The site on this DUF3828 domain-containing protein from Gammaproteobacteria poses a problem of mixed chemistry. Its β-strands display arginines and acidic residues alongside proline and leucine, so a binder must cover nonpolar surface while accommodating charges of both signs.

Target sequence: MAQQFYDYRIQHRNNDITALRPYLSDNLAKLLTDASRDNAHRDLFNSDPFSSRATLPDSASVASASTIPNSDARNIPLRVELKQGDQSWRDEVLMIREGQCWVVDDVRYLGGSVHAPAGTLRQSVENR

Starting antibody Fv: VH: QITLKESGPTLVKPTQTLTLTCTVSGFSLTDYAVHWIRQPPGKALEWLGVIWSDDKKFYNAAFMSRLTITKDNSKNQVVLTMNNMDPVDTATYYCARELNEYWVFDYWGQGTLVTVSS VL: DIQMTQSPSSLSASVGDRVTITCKASQDISKYVAWYQQKPGKAPKLLIYDASNRATGVPDRFSGSGYGTDFTFTISSLQPEDIATYFCQQDLLYPLTFGQGTKLEIK

A model of the two together, with the target as the first chain:
């Protein structure tokens, strides 16, 4: 789920979209794949596009890993606490339901983002 | 100086649509989420919904069918629209600023009491 | 939805007393609880977030603790200006939900 997404990314030192595909919504996966082939987004993919910070965290904790949101919502934001060395920050991961699975559809950068434009992963990819 | 202020009608008839405007100052709506919360007389606060800095919106499912939150960043305004008002919707309505990195509220408007009666 | 249940519903205490209010969540919410003070006719004021962090400008007589489902809010030495209703809020998941409040009065 969302926790497994972050755990998998921490094990890998780069953001290989093919390896991450099972965790991503179809639309987000397509956006990231297309953007990764574009020199205009090189700085984003040379950093960590799924976090406010430039390098992967040492650990991540999804705040509601044991709780499933109510069935009326398609988009469920989850709090994520991330740590690297003595530093910690929070981001939010937007989960969307595809079939019977919850997958990552966006990341909200709340921890003093190095990405431009500020705000979300989708905004960074869409140059907004 | 950070402020939020709710404005709009204080008396609404059943079935009518309520429109409340939250005017903010001292911070940008492109940097902070603003929530709407209401408090029926003598009862607990009820969260209605939020508009994020990037315009994403999330609503309490109990109100989702009749609730709309919009904003105009250049006017520093967040607007709550609630259709089909009923006497049980009588409450003080607040807008509140989300504390950065937390879903708690560091600044609140003064609130506006909306009475729904014929 | 996550329900927040407070106890007691009302409380009378003397100036200088230690006051304790509890809040129980209907499910594990880790540390994601806040505490507010609301005086009559006023908007709530944030006192505590993340279970134990005091908000800016909040006197150190106000404190919070807890993890999981059981949370405690404490006023170490009650002052006359502390007359208010106090309530908790979970901030783990939308919809954000609030306790029904504890009305605190001075004897």
């Amino acid at each position: 789920m969302a926790q497994q997404f972050y755990d998998y990314r921490i094990q890998h030192r780069n953001n290989d979209i093919t390896a991450l595909r099972p965790y991503l919504s179809d639309n987000l996966a397509k956006l990231l794949t297309d953007a990764s082939r574009d020199n205009a987004h090189r700085d984003l993919f040379n950093s960590d596009p799924f976090s406010s910070r430039a390098t992967l965290p040492d650990s991540a904790s999804v705040a509601s890993a044991s709780t499933i949101p109510n069935s009326d919502a398609r988009n469920i934001p989850l709090r994520v606490e991330l740590k690297q060395g003595d530093q910690s920050w929070r981001d939010e991961v937007l989960m969307i339901r595809e079939g019977q699975c919850w997958v990552v559809d966006d990341v909200r950068y709340l921890g003093g983002s190095v990405h431009a434009p500020a705000g979300t992963l989708r905004q960074s990819v869409e140059n907004r | 100086q950070i402020t939020l202020k709710e404005s709009g009608p204080t008396l609404v008839k059943p079935t009518q649509t309520l429109t409340l405007t939250c005017t903010v100052s001292g911070f940008s709506l492109t940097d902070y989420a603003v929530h709407w919360i209401r408090q029926p007389p003598g009862k607990a606060l009820e969260w209605l919904g939020v508009i994020w800095s990037d315009d994403k919106k999330f609503y309490n499912a109990a109100f989702m069918s009749r609730l709309t939150i919009t904003k105009d960043n250049s006017k520093n305004q967040v607007v709550l629209t609630m259709n089909n008002m009923d006497p049980v919707d009588t409450a003080t309505y607040y807008c509140a600023r989300e504390l950065n990195e937390y879903w708690v509220f560091d600044y609140w408007g003064q609130g506006t009491l909306v009475t729904v009666s014929s | 939805d996550i329900q927040m249940t407070q106890s007691p519903s009302s409380l009378s205490a003397s100036v200088g007393d230690r006051v304790t209010i509890t809040c129980k969540a209907s499910q594990d919410i880790s540390k994601y609880v806040a505490w507010y003070q609301q005086k009559p006719g006023k908007a709530p004021k944030l006192l505590i977030y993340d279970a134990s962090n005091r908000a800016t400008g909040v006197p150190d007589r106000f404190s919070g603790s807890g993890y999981g489902t059981d949370f405690t809010f404490t006023i170490s030495s009650l002052q006359p200006e502390d007359i208010a209703t106090y309530f908790c809020q979970q901030d783990l998941l939308y919809p954000l939900t609030f306790g029904q409040g504890t009305k605190l009065e001075i004897k």

All structures and binding effects here come from building and scoring models, not from measurement. H: and L: mark the antibody's heavy and light chains, and unprefixed residues belong to the target. Numbering is sequential along each chain. Each mutant is made from, and compared with, the best design so far, called the template.

## Mutant 1

Combining H:Phe58→Leu with L:Asp91→Gly gives a far poorer predicted binder. In the template, H:Phe58 of CDR-H2 rests against Asn75, Pro77 and Leu94, while L:Asp91 of CDR-L3 holds Arg79 through a salt bridge and a backbone hydrogen bond. The mutant cannot be placed reliably on the target. Losing the ring, the charge or both could be responsible.

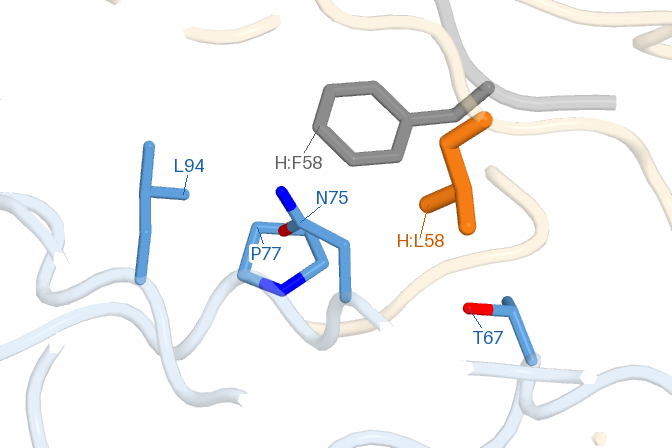
H:Phe58→Leu near Asn75, Pro77 and Leu94, with the old side chain gray, the new one orange and target residues blue. Dashes in these pictures mark polar contacts in a single prediction; only those that persist from model to model count as bonds in the text.

## Mutant 2

H:Glu98→Thr, in CDR-H3, is predicted to boost binding. The glutamate pairs with Arg108 but also lies near the negative Glu92. Threonine makes no stable target contact, and elsewhere L:Leu93 leaves Ser64. In this setting, relief of repulsion may outweigh the lost salt bridge. The mutant becomes the template.

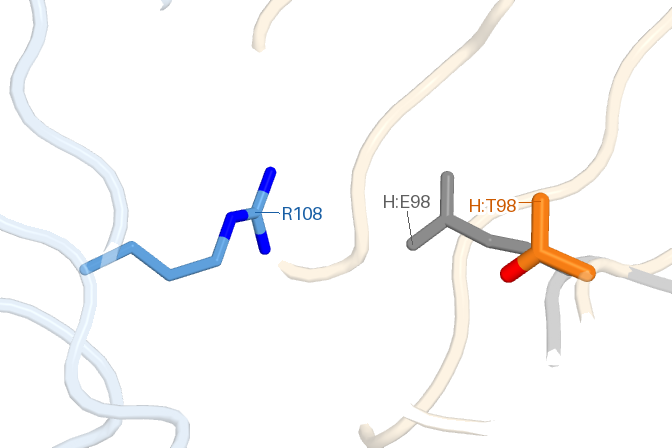
H:Glu98→Thr beside Arg108.

## Mutant 3

With H:Trp103→Arg, the modelled interface deteriorates sharply. This CDR-H3 tryptophan lies against Pro77, Arg79 and Glu92 and hydrogen-bonds to the last. Arginine could in principle pair with Glu92, but no dependable binding arrangement emerges. The loop as it stands may be unable to accommodate a positive charge near Arg79.

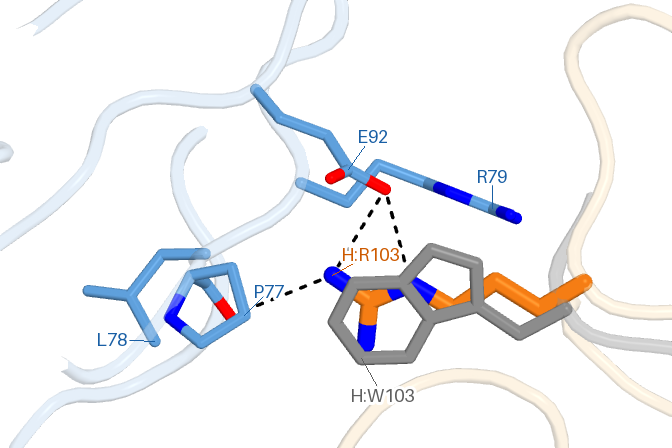
H:Trp103→Arg among Pro77, Arg79 and Glu92.

## Mutant 4

L:Tyr32→Gln makes the antibody far less likely to bind, by the model. The CDR-L1 tyrosine covers Ala63 and Arg79 and hydrogen-bonds to Glu81. With glutamine, the complex is poorly defined. An amide can still form hydrogen bonds, so the ring's reach and flat surface are probably what is missed.

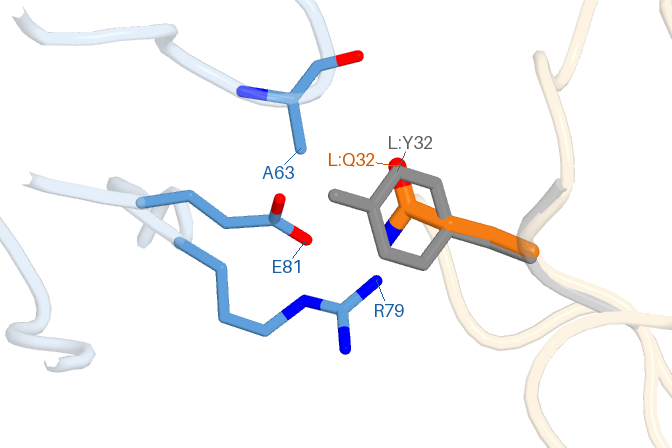
L:Tyr32→Gln overlaid on the template's pose, with Ala63, Arg79 and Glu81.

## Mutant 5

L:Val33→Leu leaves predicted binding about the same. Neither side chain engages the target steadily from this CDR-L1 position, which may explain the tolerance. L:Leu93 regains its contact with Ser64, but the change is not kept.

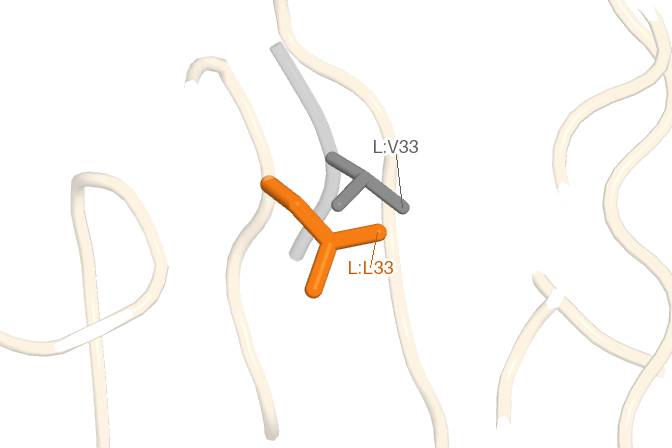
L:Val33→Leu, with no target residue close enough to draw.

## Mutant 6

H:Trp103→Ser is predicted to diminish binding greatly, and the model finds no convincing placement. Serine is probably too short to replace the indole's packing against Pro77 and Arg79 or to reach Glu92.

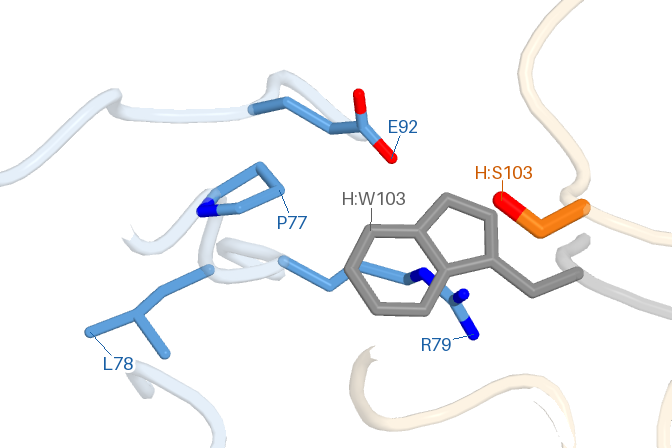
H:Trp103→Ser facing Pro77, Arg79 and Glu92.

## Mutant 7

L:Ser30→Asp yields a poorer predicted binder. This CDR-L1 position has no persistent target contact before or after gaining its charge. Elsewhere L:Leu93 loses touch with Thr67, but the contacts do not clearly explain the decline.

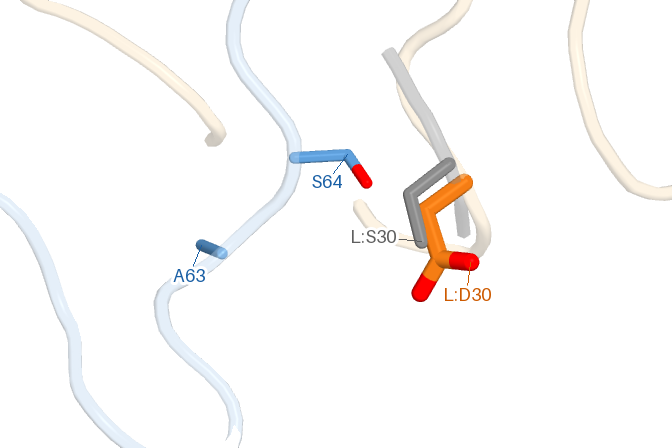
L:Ser30→Asp near Ala63 and Ser64.

## Mutant 8

After H:Lys56→Leu, the modelled interface deteriorates severely. The CDR-H2 lysine leans on Leu94 and forms a salt bridge with Asp106, whereas the mutant has no trustworthy pose. Leucine offers hydrocarbon without charge, which suggests that this template relies on lysine's charged tip or flexible reach.

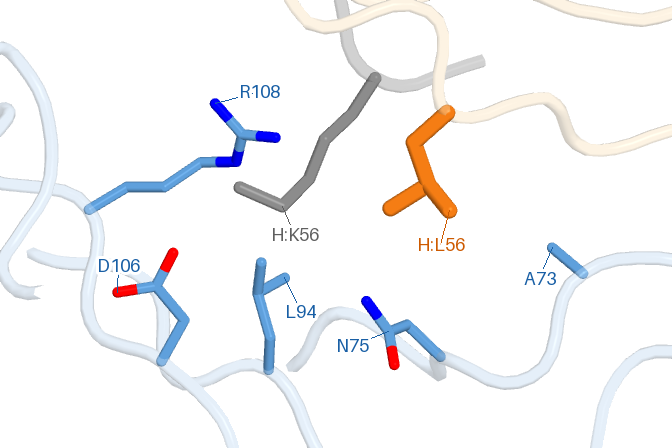
H:Lys56→Leu with Leu94, Asp106 and Arg108.

## Mutant 9

H:Asp31→Ser together with H:Trp103→Arg is far less likely to bind, by the model. H:Asp31, in CDR-H1, has no regular target partner, and the mutant's placement is uncertain. Since the arginine alone fares similarly, losing the tryptophan's contacts is the simplest explanation.

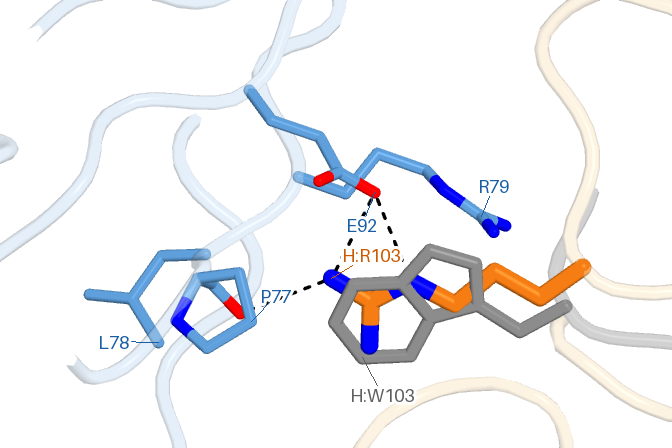
H:Trp103→Arg shown with Pro77, Leu78, Arg79 and Glu92.

## Mutant 10

L:Asp91→Leu produces a much poorer predicted binder, with no well-defined complex. Leucine is close to aspartate in size but cannot form its salt bridge to Arg79. Made alone, this change suggests that the acid matters in its own right.

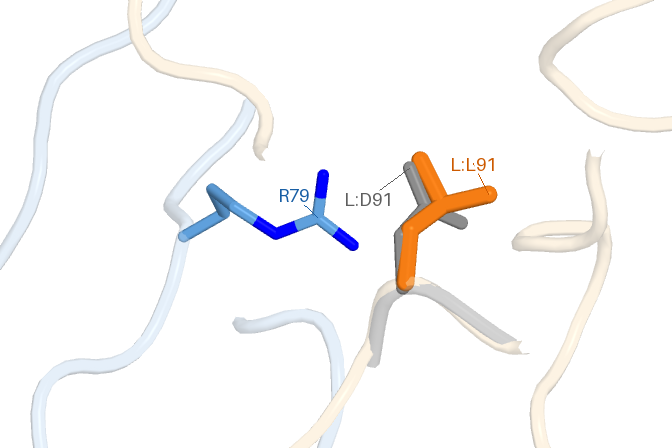
L:Asp91→Leu overlaid on the template's pose beside Arg79.

## Mutant 11

H:Trp52→Asp is predicted to diminish binding steeply. The CDR-H2 tryptophan packs against Pro77 and Arg108. Although aspartate might attract that arginine, the model cannot dock the mutant with confidence. Charge appears to be no substitute for a broad ring here.

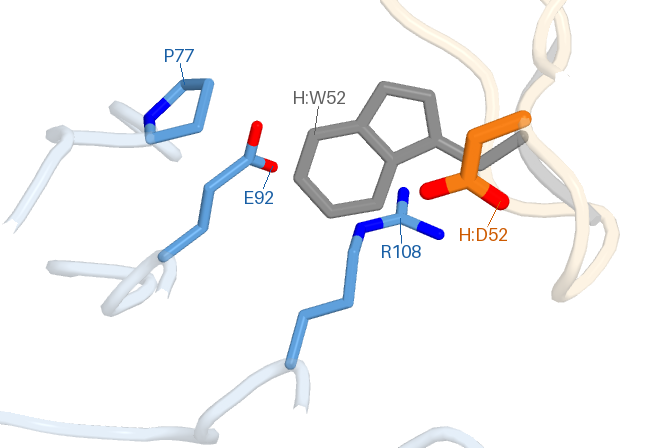
H:Trp52→Asp overlaid on the template's pose, with Pro77, Glu92 and Arg108.

## Mutant 12

With H:Asn100→Pro and H:Trp103→Arg, the modelled interface improves. In place of the tryptophan's packing, H:Arg103 forms a salt bridge with Glu92 and a hydrogen bond to the Pro77 backbone, despite lying near the positive Arg79. Other contacts shift too: H:Trp52 meets Leu110, H:Asp54 meets Gln123 and H:Glu101 meets Gly111, while H:Lys56 loses its bridge to Asp106 and L:Leu93 leaves Thr67.

Mutant 3 carries the same arginine on the same template, so the proline accounts for their different outcomes. Neither H:Asn100 nor H:Pro100 contacts the target steadily. Proline restricts backbone rotation, however, and may shape CDR-H3 so that the arginine reaches its partners. Both changes enter the template.

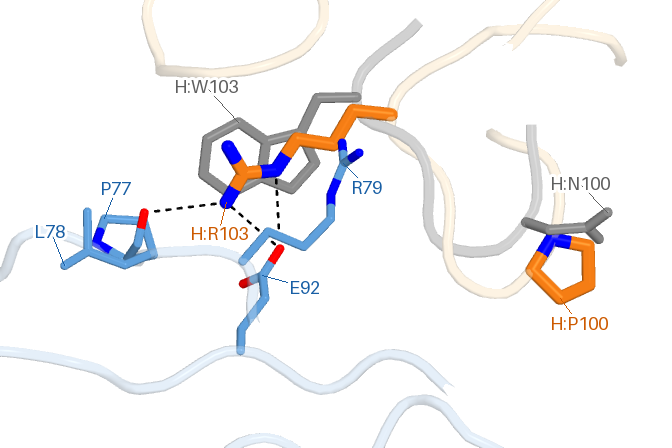
H:Asn100→Pro and H:Trp103→Arg with Pro77, Arg79 and Glu92.

## Mutant 13

Pairing H:Phe58→Glu with L:Asp91→Phe makes binding far less likely, by the model. An acid replaces the ring against Asn75 and Pro77, and a ring replaces the acid that pairs with Arg79. No reliable pose results. Both changes look chemically mismatched, though their effects cannot be separated.

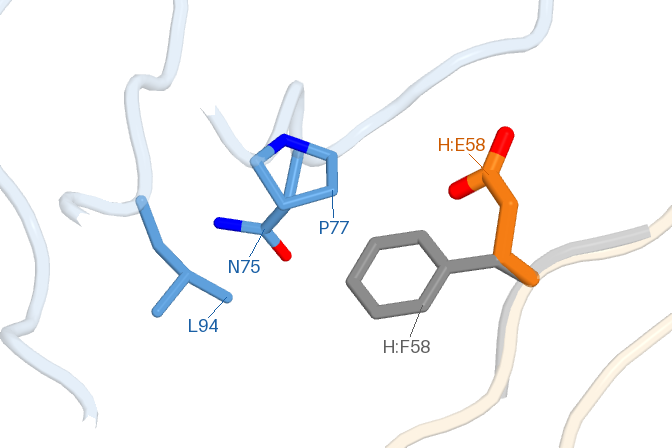
H:Phe58→Glu overlaid on the template's pose, with Asn75, Pro77 and Leu94.

## Mutant 14

H:Tyr102→Asp plus L:Tyr94→Leu gives a far poorer predicted binder. In CDR-H3, the aspartate exchanges tyrosine's packing against Arg90 for a salt bridge. In CDR-L3, leucine only grazes Pro77, where tyrosine rests against it.

H:Lys56 recovers its bridge to Asp106 and touches Asn75, and H:Phe58 reaches Pro69, but packing is lost between H:Trp52 and Leu110, H:Asp54 and Gln123, and H:Glu101 and Arg90. Added salt bridges apparently fail to repay lost packing, although neither change can be blamed alone.

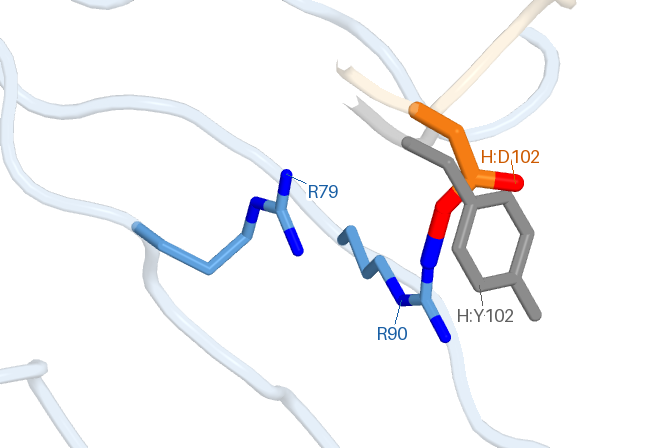
H:Tyr102→Asp near Arg79 and Arg90.

## Mutant 15

H:Ser53→Lys with H:Arg103→Gly is predicted to diminish binding drastically, leaving the complex unresolved. The CDR-H2 serine just brushes Arg108, which might repel a lysine. Glycine removes the side chain that links Glu92 and the Pro77 backbone, and it may also loosen the loop. Either change could contribute.

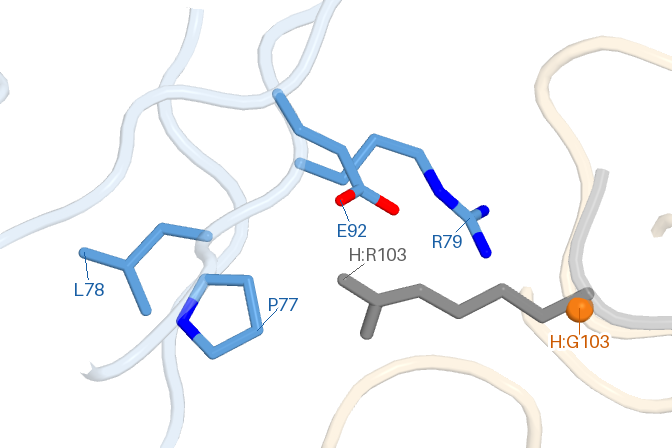
H:Arg103→Gly overlaid on the template's pose, with Pro77, Arg79 and Glu92.

## Mutant 16

H:Thr98→Glu gives a far better predicted binder. Where threonine has no lasting contact, the restored glutamate bridges to Arg108. H:Asp54 gives up its own bridge to that arginine and now packs against and hydrogen-bonds to Thr120, while H:Trp52 trades Leu110 for Pro77.

Why does this run opposite to mutant 2? Plausibly because H:Arg103 now offsets the charge of Glu92, so H:Glu98 can pair with Arg108 without the earlier repulsion. The change is kept.

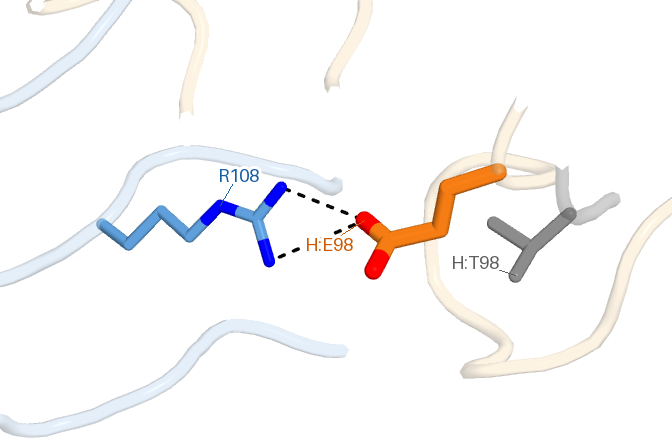
H:Thr98→Glu beside Arg108.

## What the target asks of a binder

Mutant 16 is the best of the series and a far better predicted binder than the start, with a confidently modelled interface. It differs from the start only by H:Asn100→Pro and H:Trp103→Arg.

Final sequence: VH: QITLKESGPTLVKPTQTLTLTCTVSGFSLTDYAVHWIRQPPGKALEWLGVIWSDDKKFYNAAFMSRLTITKDNSKNQVVLTMNNMDPVDTATYYCARELPEYRVFDYWGQGTLVTVSS VL: DIQMTQSPSSLSASVGDRVTITCKASQDISKYVAWYQQKPGKAPKLLIYDASNRATGVPDRFSGSGYGTDFTFTISSLQPEDIATYFCQQDLLYPLTFGQGTKLEIK

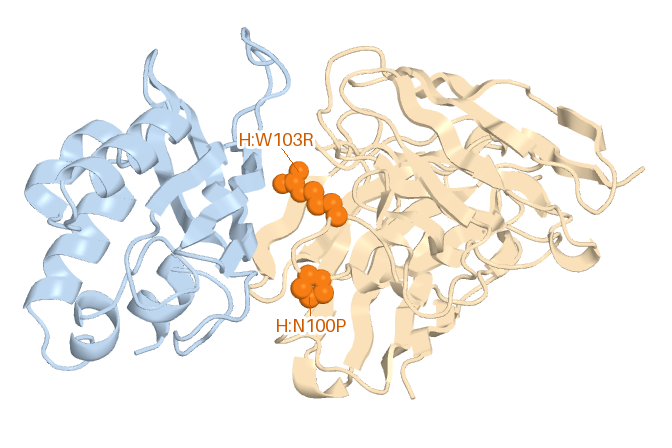
The final complex, with the target pale blue, the antibody pale orange and side chains that differ from the start as orange spheres.

The predictions favor opposite charges facing the target's strands: L:Asp91 for Arg79, H:Lys56 for Asp106, H:Arg103 for Glu92 and H:Glu98 for Arg108. Context matters, since H:Arg103 is favored only alongside H:Pro100, and H:Glu98 beats threonine only with that pair present. L:Lys31 and L:Asp50 also bridge to Glu81 and Arg90, respectively, though neither is varied here.

Around these charges, the models favor aromatic side chains: H:Trp52 over Pro77 and Arg108, and L:Tyr32 over Ala63 and Arg79. Paired changes suggest, less firmly, keeping H:Phe58 and L:Tyr94 against Pro77 and H:Tyr102 against Arg90. The predictions argue against exchanging these rings for smaller or acidic residues, making the charged partners of Arg79 and Asp106 hydrophobic, or leaving a tiny side chain at H:103.